# A nanobody against a Delftia phage tail assembly chaperone

Our target is a phage tail assembly chaperone from Delftia.

Target sequence: MLSNSGAWTLNEAAAWATVRADRDRRIAACDWRVTRAQEEGRRLEPEWMAYRQALRDITDQPDPLTIVWPTPPA

Starting nanobody, numbered sequentially along the chain: QWQLVESGGGLVQAGGSLRLSCTASGFPASKYWTGWYRQTAGNEREWVAFISPKGDPDYADSVKGRFTISRDNAKNTVYLQMNSLKPEDTAVYYCAALEVYYGLRFHWGQGTPVTVSS

The predicted pose of the binder on its target:
Amino acid sequence: MLSNSGAWTLNEAAAWATVRADRDRRIAACDWRVTRAQEEGRRLEPEWMAYRQALRDITDQPDPLTIVWPTPPA
Amino acid sequence: QWQLVESGGGLVQAGGSLRLSCTASGFPASKYWTGWYRQTAGNEREWVAFISPKGDPDYADSVKGRFTISRDNAKNTVYLQMNSLKPEDTAVYYCAALEVYYGLRFHWGQGTPVTVSS
Repeated sequence: MLSNSGAWTLNEAAAWATVRADRDRRIAACDWRVTRAQEEGRRLEPEWMAYRQALRDITDQPDPLTIVWPTPPA
Repeated sequence: QWQLVESGGGLVQAGGSLRLSCTASGFPASKYWTGWYRQTAGNEREWVAFISPKGDPDYADSVKGRFTISRDNAKNTVYLQMNSLKPEDTAVYYCAALEVYYGLRFHWGQGTPVTVSS
């Protein structure tokens, strides 16, 4: 009897851990823009602030298997 | 569809105050980063102030302490209170809303001119 959702045996905590790791990688990929803005004595652009905040809030979505990721600015 | 309409611009003497309004239609402003850019002739638009969906404001350094952004969700309207105005604040002020899911997009108003005389 193996109708088991083996691909679905990831517990919710493990699925969220994968989402958080991906979120952290995406945040890290644009950290240099924050450092550059600081070095230039200016505030980060609103579109990058909004993108990064959407990433920080990614776990507000209800299902870790159907995450809608925000689009990074150009 | 999505529309943003600014009002409240005009002529004011240096040291004076103005309050800009931006009324959104077709979408709830509370779900998006919304705020203000400004532009002088021959220059790129520069951001001024934005408010997050959670209601957290942020400001460009040139206006911090003088300008205050706020939102009235019942009226679907974002306000920019501009105090201690300087001639260098003279610009066309644009309301903007940022859509970051399903493609990054800026939605702009038509602009409201502000002139600060010395």

Every structure and outcome here is a computed prediction, plausible but untested by experiment.

## 1. Position 106

We begin in the nanobody's CDR3, with leucine in place of Phe106, whose ring rests against the target's Glu47. Predicted binding is essentially unchanged, so the starting design remains our incumbent, the best so far. Leucine only grazes Glu47, which suggests that the ring's contact there is worth little.

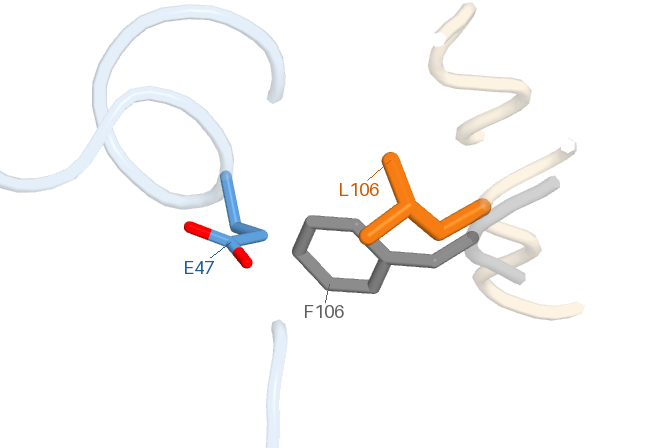
Leucine (orange) in place of Phe106 (gray), with the target's Glu47 (blue). The close-ups each come from a single predicted structure, whose polar contacts are dashed; only those that persist from model to model count as bonds in the text.

## 2. Positions 101 and 102

Next come phenylalanine in place of Tyr101 and proline in place of Tyr102. Tyr101 lies across the target's Ala54, Val68, Trp69 and Pro70, while Tyr102 touches Val68. The modelled interface holds about level, and neither mutation is kept.

Phe101 covers the same patch, hinting that the hydroxyl is dispensable. The backbone at Pro102 hydrogen-bonds to the target's Thr71, but the binder's Val100 and Gly103 lose their bonds to that residue, perhaps an even trade.

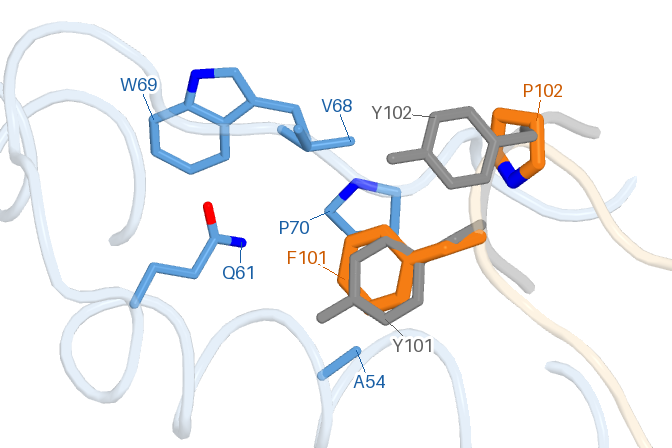
Phenylalanine in place of Tyr101 and proline in place of Tyr102, with the target's Ala54, Val68, Trp69 and Pro70.

## 3. Positions 101 and 104

Now consider arginine in place of Tyr101, on that same patch, together with alanine in place of Leu104, which touches the target's Glu47 and Pro73. This pair is predicted to weaken binding and is dropped.

The variant cannot be placed reliably on the target, so we have no new contacts to read. A charge on a nonpolar patch could be costly, as could a shortened hydrophobic side chain, and this step cannot separate them.

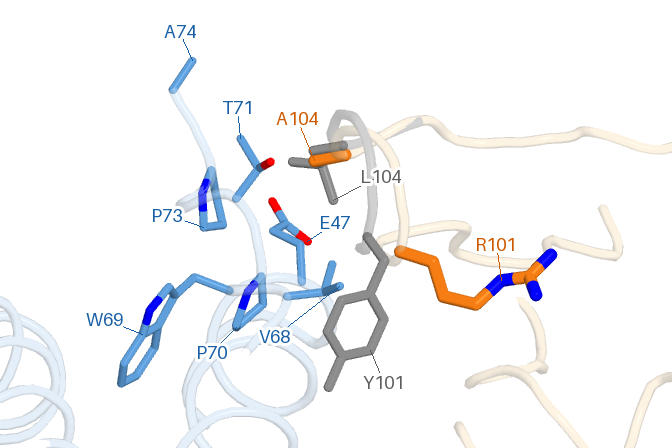
Arginine in place of Tyr101 and alanine in place of Leu104, laid onto the earlier design's pose near the target's Glu47, Trp69, Pro70 and Pro73.

## 4. Position 58

Over in CDR2, we have tyrosine in place of Asp58. The aspartate forms a salt bridge with the target's Arg43 and leans on Met49. Predicted binding is greatly improved, and this becomes the incumbent.

Notice that the salt bridge is gone, and Tyr58 simply lies against Met49. An aromatic ring probably suits methionine much better than a carboxylate does, and an exposed salt bridge often earns little because water competes for both charges.

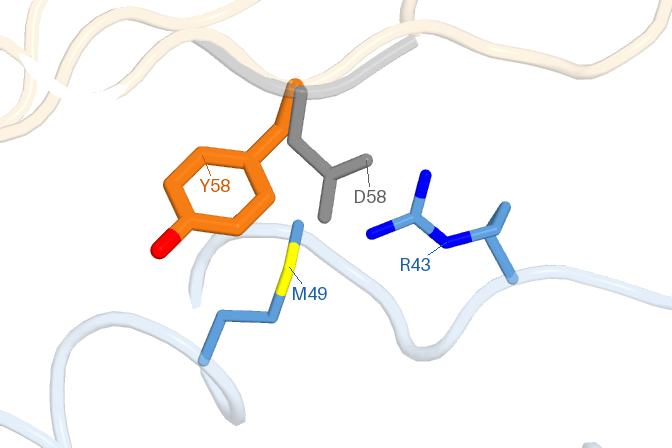
Tyrosine in place of Asp58, with the target's Arg43 and Met49.

## 5. Position 54

Staying in CDR2, take arginine in place of Lys54, which pairs with the target's Asp57. There is no appreciable change in predicted binding, and lysine stays. Arginine bridges to the target's Asp60 as well as Asp57, but the cost of taking those charges out of water may cancel the benefit.

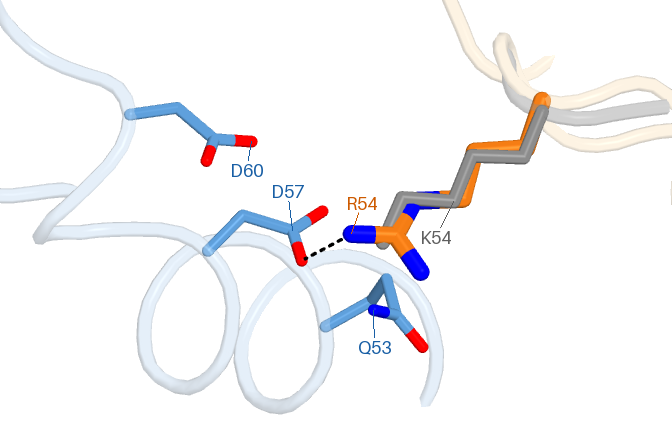
Arginine in place of Lys54, with the target's Gln53, Asp57 and Asp60.

## 6. Position 104

What about phenylalanine in place of Leu104, the CDR3 residue against the target's Glu47 and Pro73? The modelled interface improves markedly, and Phe104 joins Tyr58 in the incumbent.

The ring keeps leucine's partners and extends to the target's Thr71 and Pro72. Nearby, the binder's Val100 trades the target's Ala50 for Tyr51. Aromatic faces sit well on proline rings, so broader coverage of this proline-rich stretch is the likely explanation.

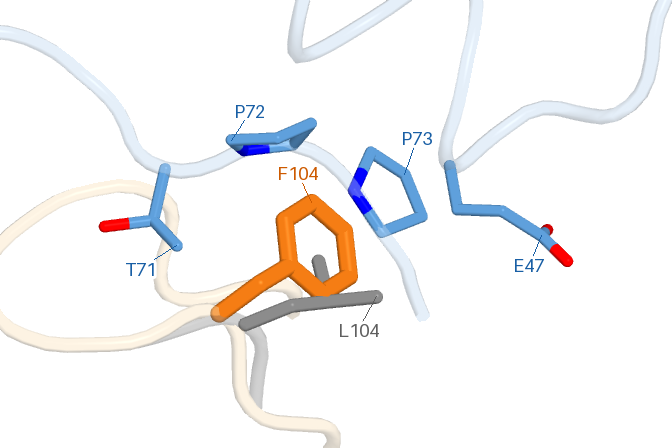
Phenylalanine in place of Leu104, with the target's Glu47, Thr71, Pro72 and Pro73.

## 7. Positions 50 and 58

This step puts tyrosine in place of Phe50 and leucine in place of Tyr58. These CDR2 rings rest on the target's Pro46 and Met49, respectively. Predicted binding is sharply reduced, and the incumbent stands.

Tyr50 still meets Pro46, and Leu58 touches Met49 and the target's Arg43. In CDR3, however, Leu98 comes away from Pro46, and Val100 from the target's Tyr51. The added hydroxyl may disturb the fit, the missing ring at 58 may matter, or both.

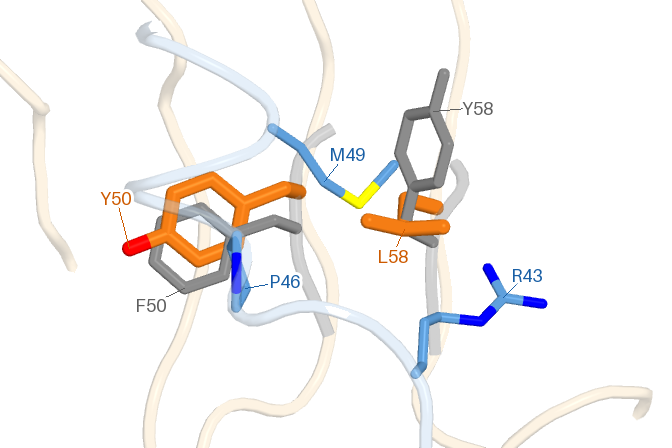
Tyrosine in place of Phe50 and leucine in place of Tyr58, with the target's Arg43, Pro46 and Met49.

## 8. Position 50

Here the mutation is glutamate in place of Phe50, the ring on the target's Pro46. It is predicted to weaken binding severely and is discarded. No dependable bound arrangement emerges. Proline has nothing to offer a carboxylate, so we can infer a preference for a nonpolar partner, which would also fit the previous step.

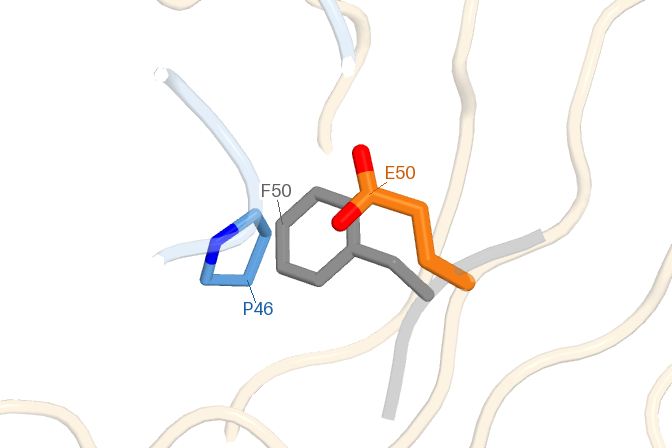
Glutamate in place of Phe50, with the target's Pro46.

## 9. Position 54

We return to arginine in place of Lys54, the partner of the target's Asp57, now with Phe104 in the binder. Predicted binding stays about where it was, so the incumbent does too. Arginine reproduces the bridge to Asp57, and either positive residue seems to serve.

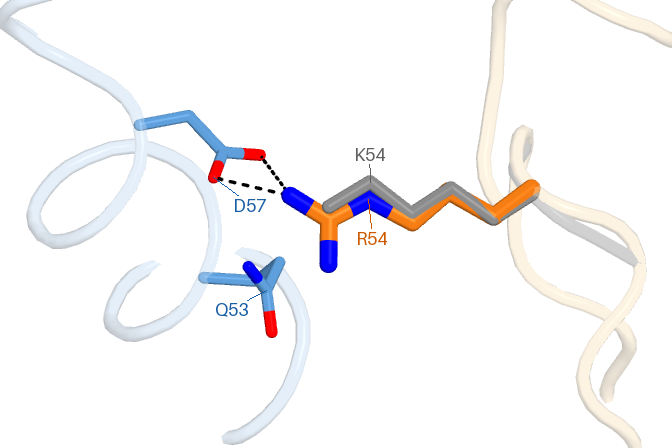
Arginine in place of Lys54, with the target's Gln53 and Asp57.

## 10. Position 101

Back in CDR3, we have threonine in place of Tyr101, which in the incumbent covers the target's Val68, Trp69 and Pro70. The modelled interface deteriorates badly, and tyrosine is retained.

Threonine reaches only Val68, and the neighbouring binder residue, Val100, loses the target's Tyr51. A short, polar side chain apparently cannot span this hydrophobic patch as a ring can.

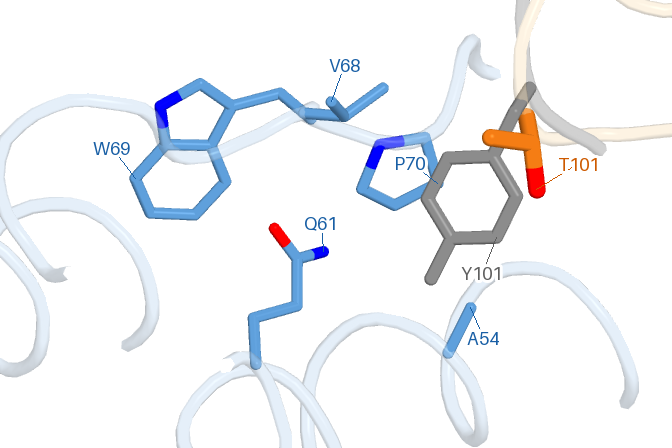
Threonine in place of Tyr101, with the target's Ala54, Val68, Trp69 and Pro70.

## 11. Position 98

Now take histidine in place of Leu98, which sits near the start of CDR3 against the target's Pro46 and Glu47. Predicted binding is reduced, and we keep leucine.

Histidine touches the same residues, although the binder's Val100 again parts from the target's Tyr51. The contacts explain little here; possibly a flat, polar ring fits beside Pro46 less comfortably than leucine does.

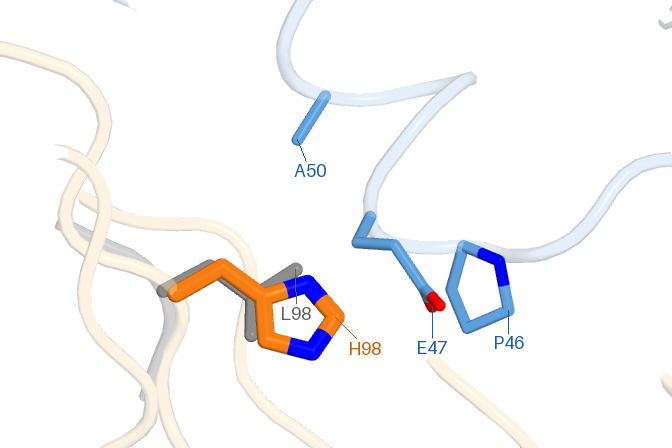
Histidine in place of Leu98, with the target's Pro46, Glu47 and Ala50.

## 12. Position 28

In CDR1 comes threonine in place of Pro28, a residue with no lasting contact with the target. The mutation leaves predicted binding much the same and is not carried forward. Threonine does not engage the target either, which probably explains the indifference.

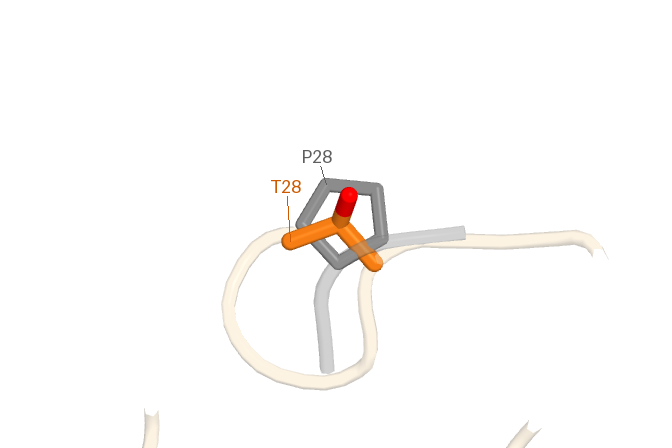
Threonine in place of Pro28, with no target residue near enough to draw.

## 13. Positions 101 and 106

This step combines phenylalanine in place of Tyr101 with isoleucine in place of Phe106. The tyrosine lies on the target's Val68, Trp69 and Pro70, and Phe106 on Glu47. Together they are predicted to strengthen binding, and both enter the incumbent.

Phe101 holds the patch and adds the target's Ala54, while Ile106 stays on Glu47. The binder's Val100 shifts from the target's Tyr51 back to Ala50, and the binder's Leu98 releases Glu47. The loop may be settling more snugly, but neither mutation can claim the credit alone. Recall that Phe101 brought no gain when paired with Pro102.

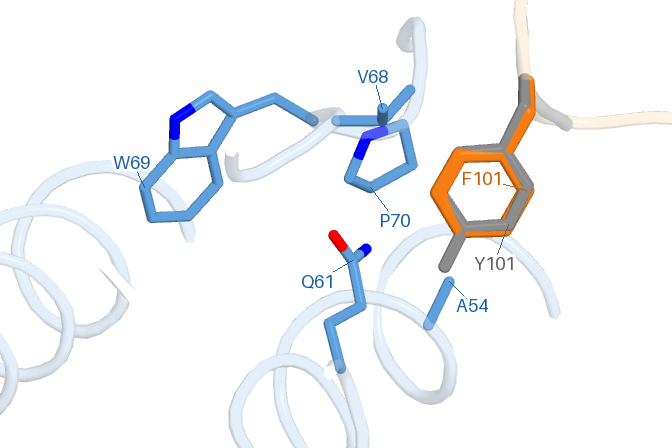
Phenylalanine in place of Tyr101, with the target's Ala54, Val68, Trp69 and Pro70.

## 14. Position 54

With CDR3 altered, we look again at arginine in place of Lys54, which still bridges to the target's Asp57. The modelled interface is neither clearly better nor worse, and lysine remains. Arginine makes the same bridge, so its different shape appears to add nothing.

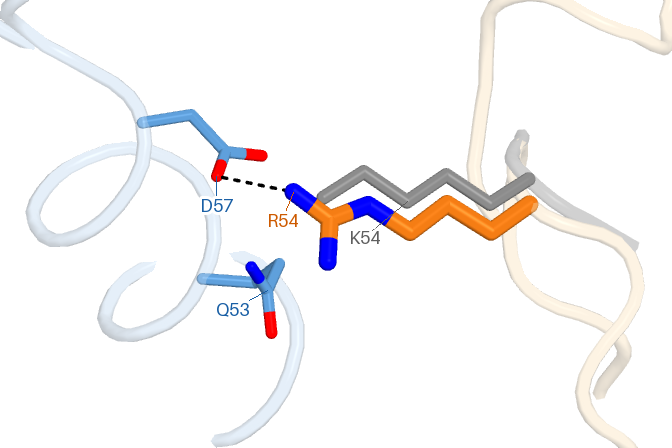
Arginine in place of Lys54, beside the target's Gln53 and Asp57.

## 15. Position 104

Next is leucine in place of Phe104, restoring the starting residue where the ring spans the target's Glu47, Thr71, Pro72 and Pro73. The reversal is predicted to weaken binding, so phenylalanine stays. Leucine holds on to Pro73 alone. This agrees with step 6 and supports the idea that the ring's breadth is what counts.

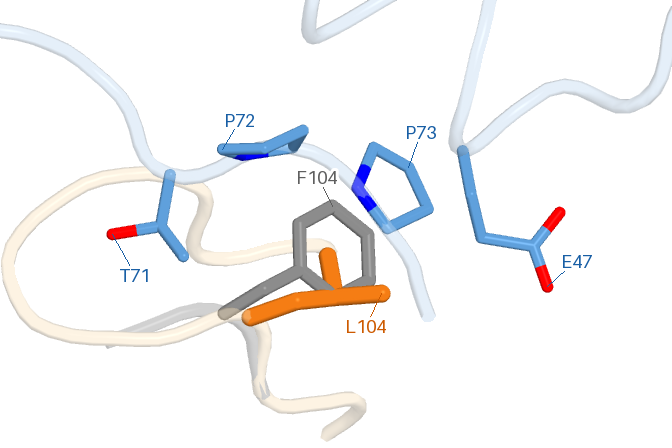
Leucine in place of Phe104, with the target's Glu47, Thr71, Pro72 and Pro73.

## 16. Positions 52 and 99

Consider aspartate in place of Ser52 in CDR2, with glutamine in place of Glu99 in CDR3. Neither original residue touches the target consistently. Predicted binding is improved, and the pair goes into the incumbent.

The new residues make no steady contact either, so the contacts do not explain this result. An effect on loop shape or charge distribution is conceivable, from either mutation or both.

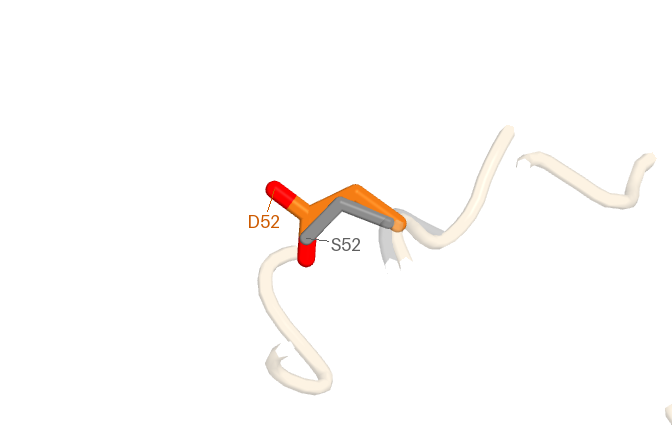
Aspartate in place of Ser52, with no target residue near enough to draw.

## 17. Positions 54 and 98

Here we have arginine in place of Lys54 and glutamine in place of Leu98. In this incumbent, the lysine merely brushes the target's Gln53, and the leucine rests on Pro46. The modelled interface deteriorates, and both mutations are set aside.

Arg54 bridges to the target's Asp57, and the binder's Trp33 gains packing and a hydrogen bond with Gln53. But Gln98 leaves Pro46 for the target's Glu47, which the binder's Ile106 no longer touches. Since arginine alone was neutral in earlier designs, glutamine is the likelier cause, echoing the polar histidine at this position.

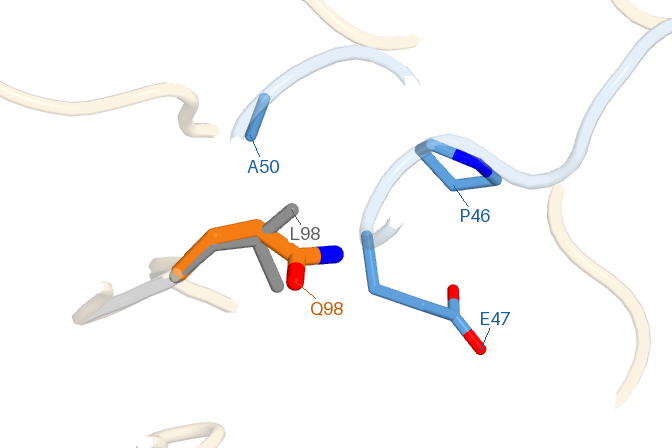
Glutamine in place of Leu98, with the target's Pro46, Glu47 and Ala50.

## What this target wants

The best design overall is the incumbent from step 16. It carries Asp52, Tyr58, Gln99, Phe101, Phe104 and Ile106. Its interface is modelled with confidence, and its predicted binding is far better than the starting nanobody's.

Final sequence: QWQLVESGGGLVQAGGSLRLSCTASGFPASKYWTGWYRQTAGNEREWVAFIDPKGDPYYADSVKGRFTISRDNAKNTVYLQMNSLKPEDTAVYYCAALQVFYGFRIHWGQGTPVTVSS

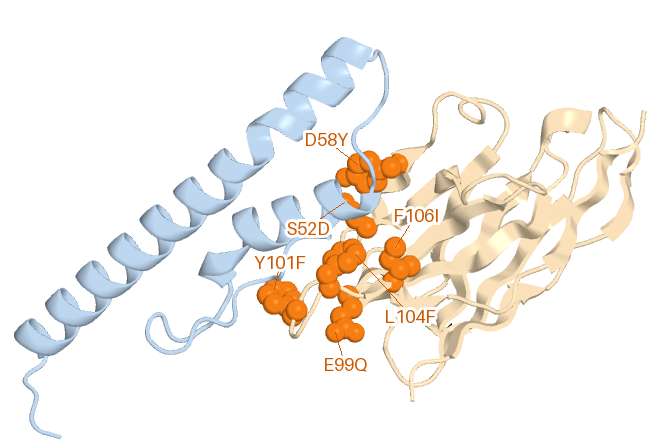
The final complex, with the target in pale blue, the binder in pale orange and the side chains that differ from the start as orange spheres.

The predictions favor aromatic and nonpolar side chains on two neighbouring surfaces. One is the target's loop from Val68 to Pro73. There the binder does best with phenylalanine or tyrosine at 101 and phenylalanine at 104, while the backbone of its Val100 and Gly103 hydrogen-bonds to the target's Thr71.

The other is the target's helix around Pro46 and Met49, where the predictions favor binder residues Phe50, Tyr58 and Leu98. The binder's Trp33, Tyr37 and Trp47 also meet this helix, with Tyr37 hydrogen-bonding to the target's Glu47, though none was varied. Binder position 106 seems to accept several hydrophobic side chains, and Asp52 and Gln99 are supported only as a pair.

The predictions argue against small or charged residues at binder position 101, smaller side chains at 104, and polar groups at 50 or 98 facing the target's Pro46. They also give little reason to chase salt bridges: an extra one at 54 brings nothing, and the one at 58 is better exchanged for a ring against the target's methionine.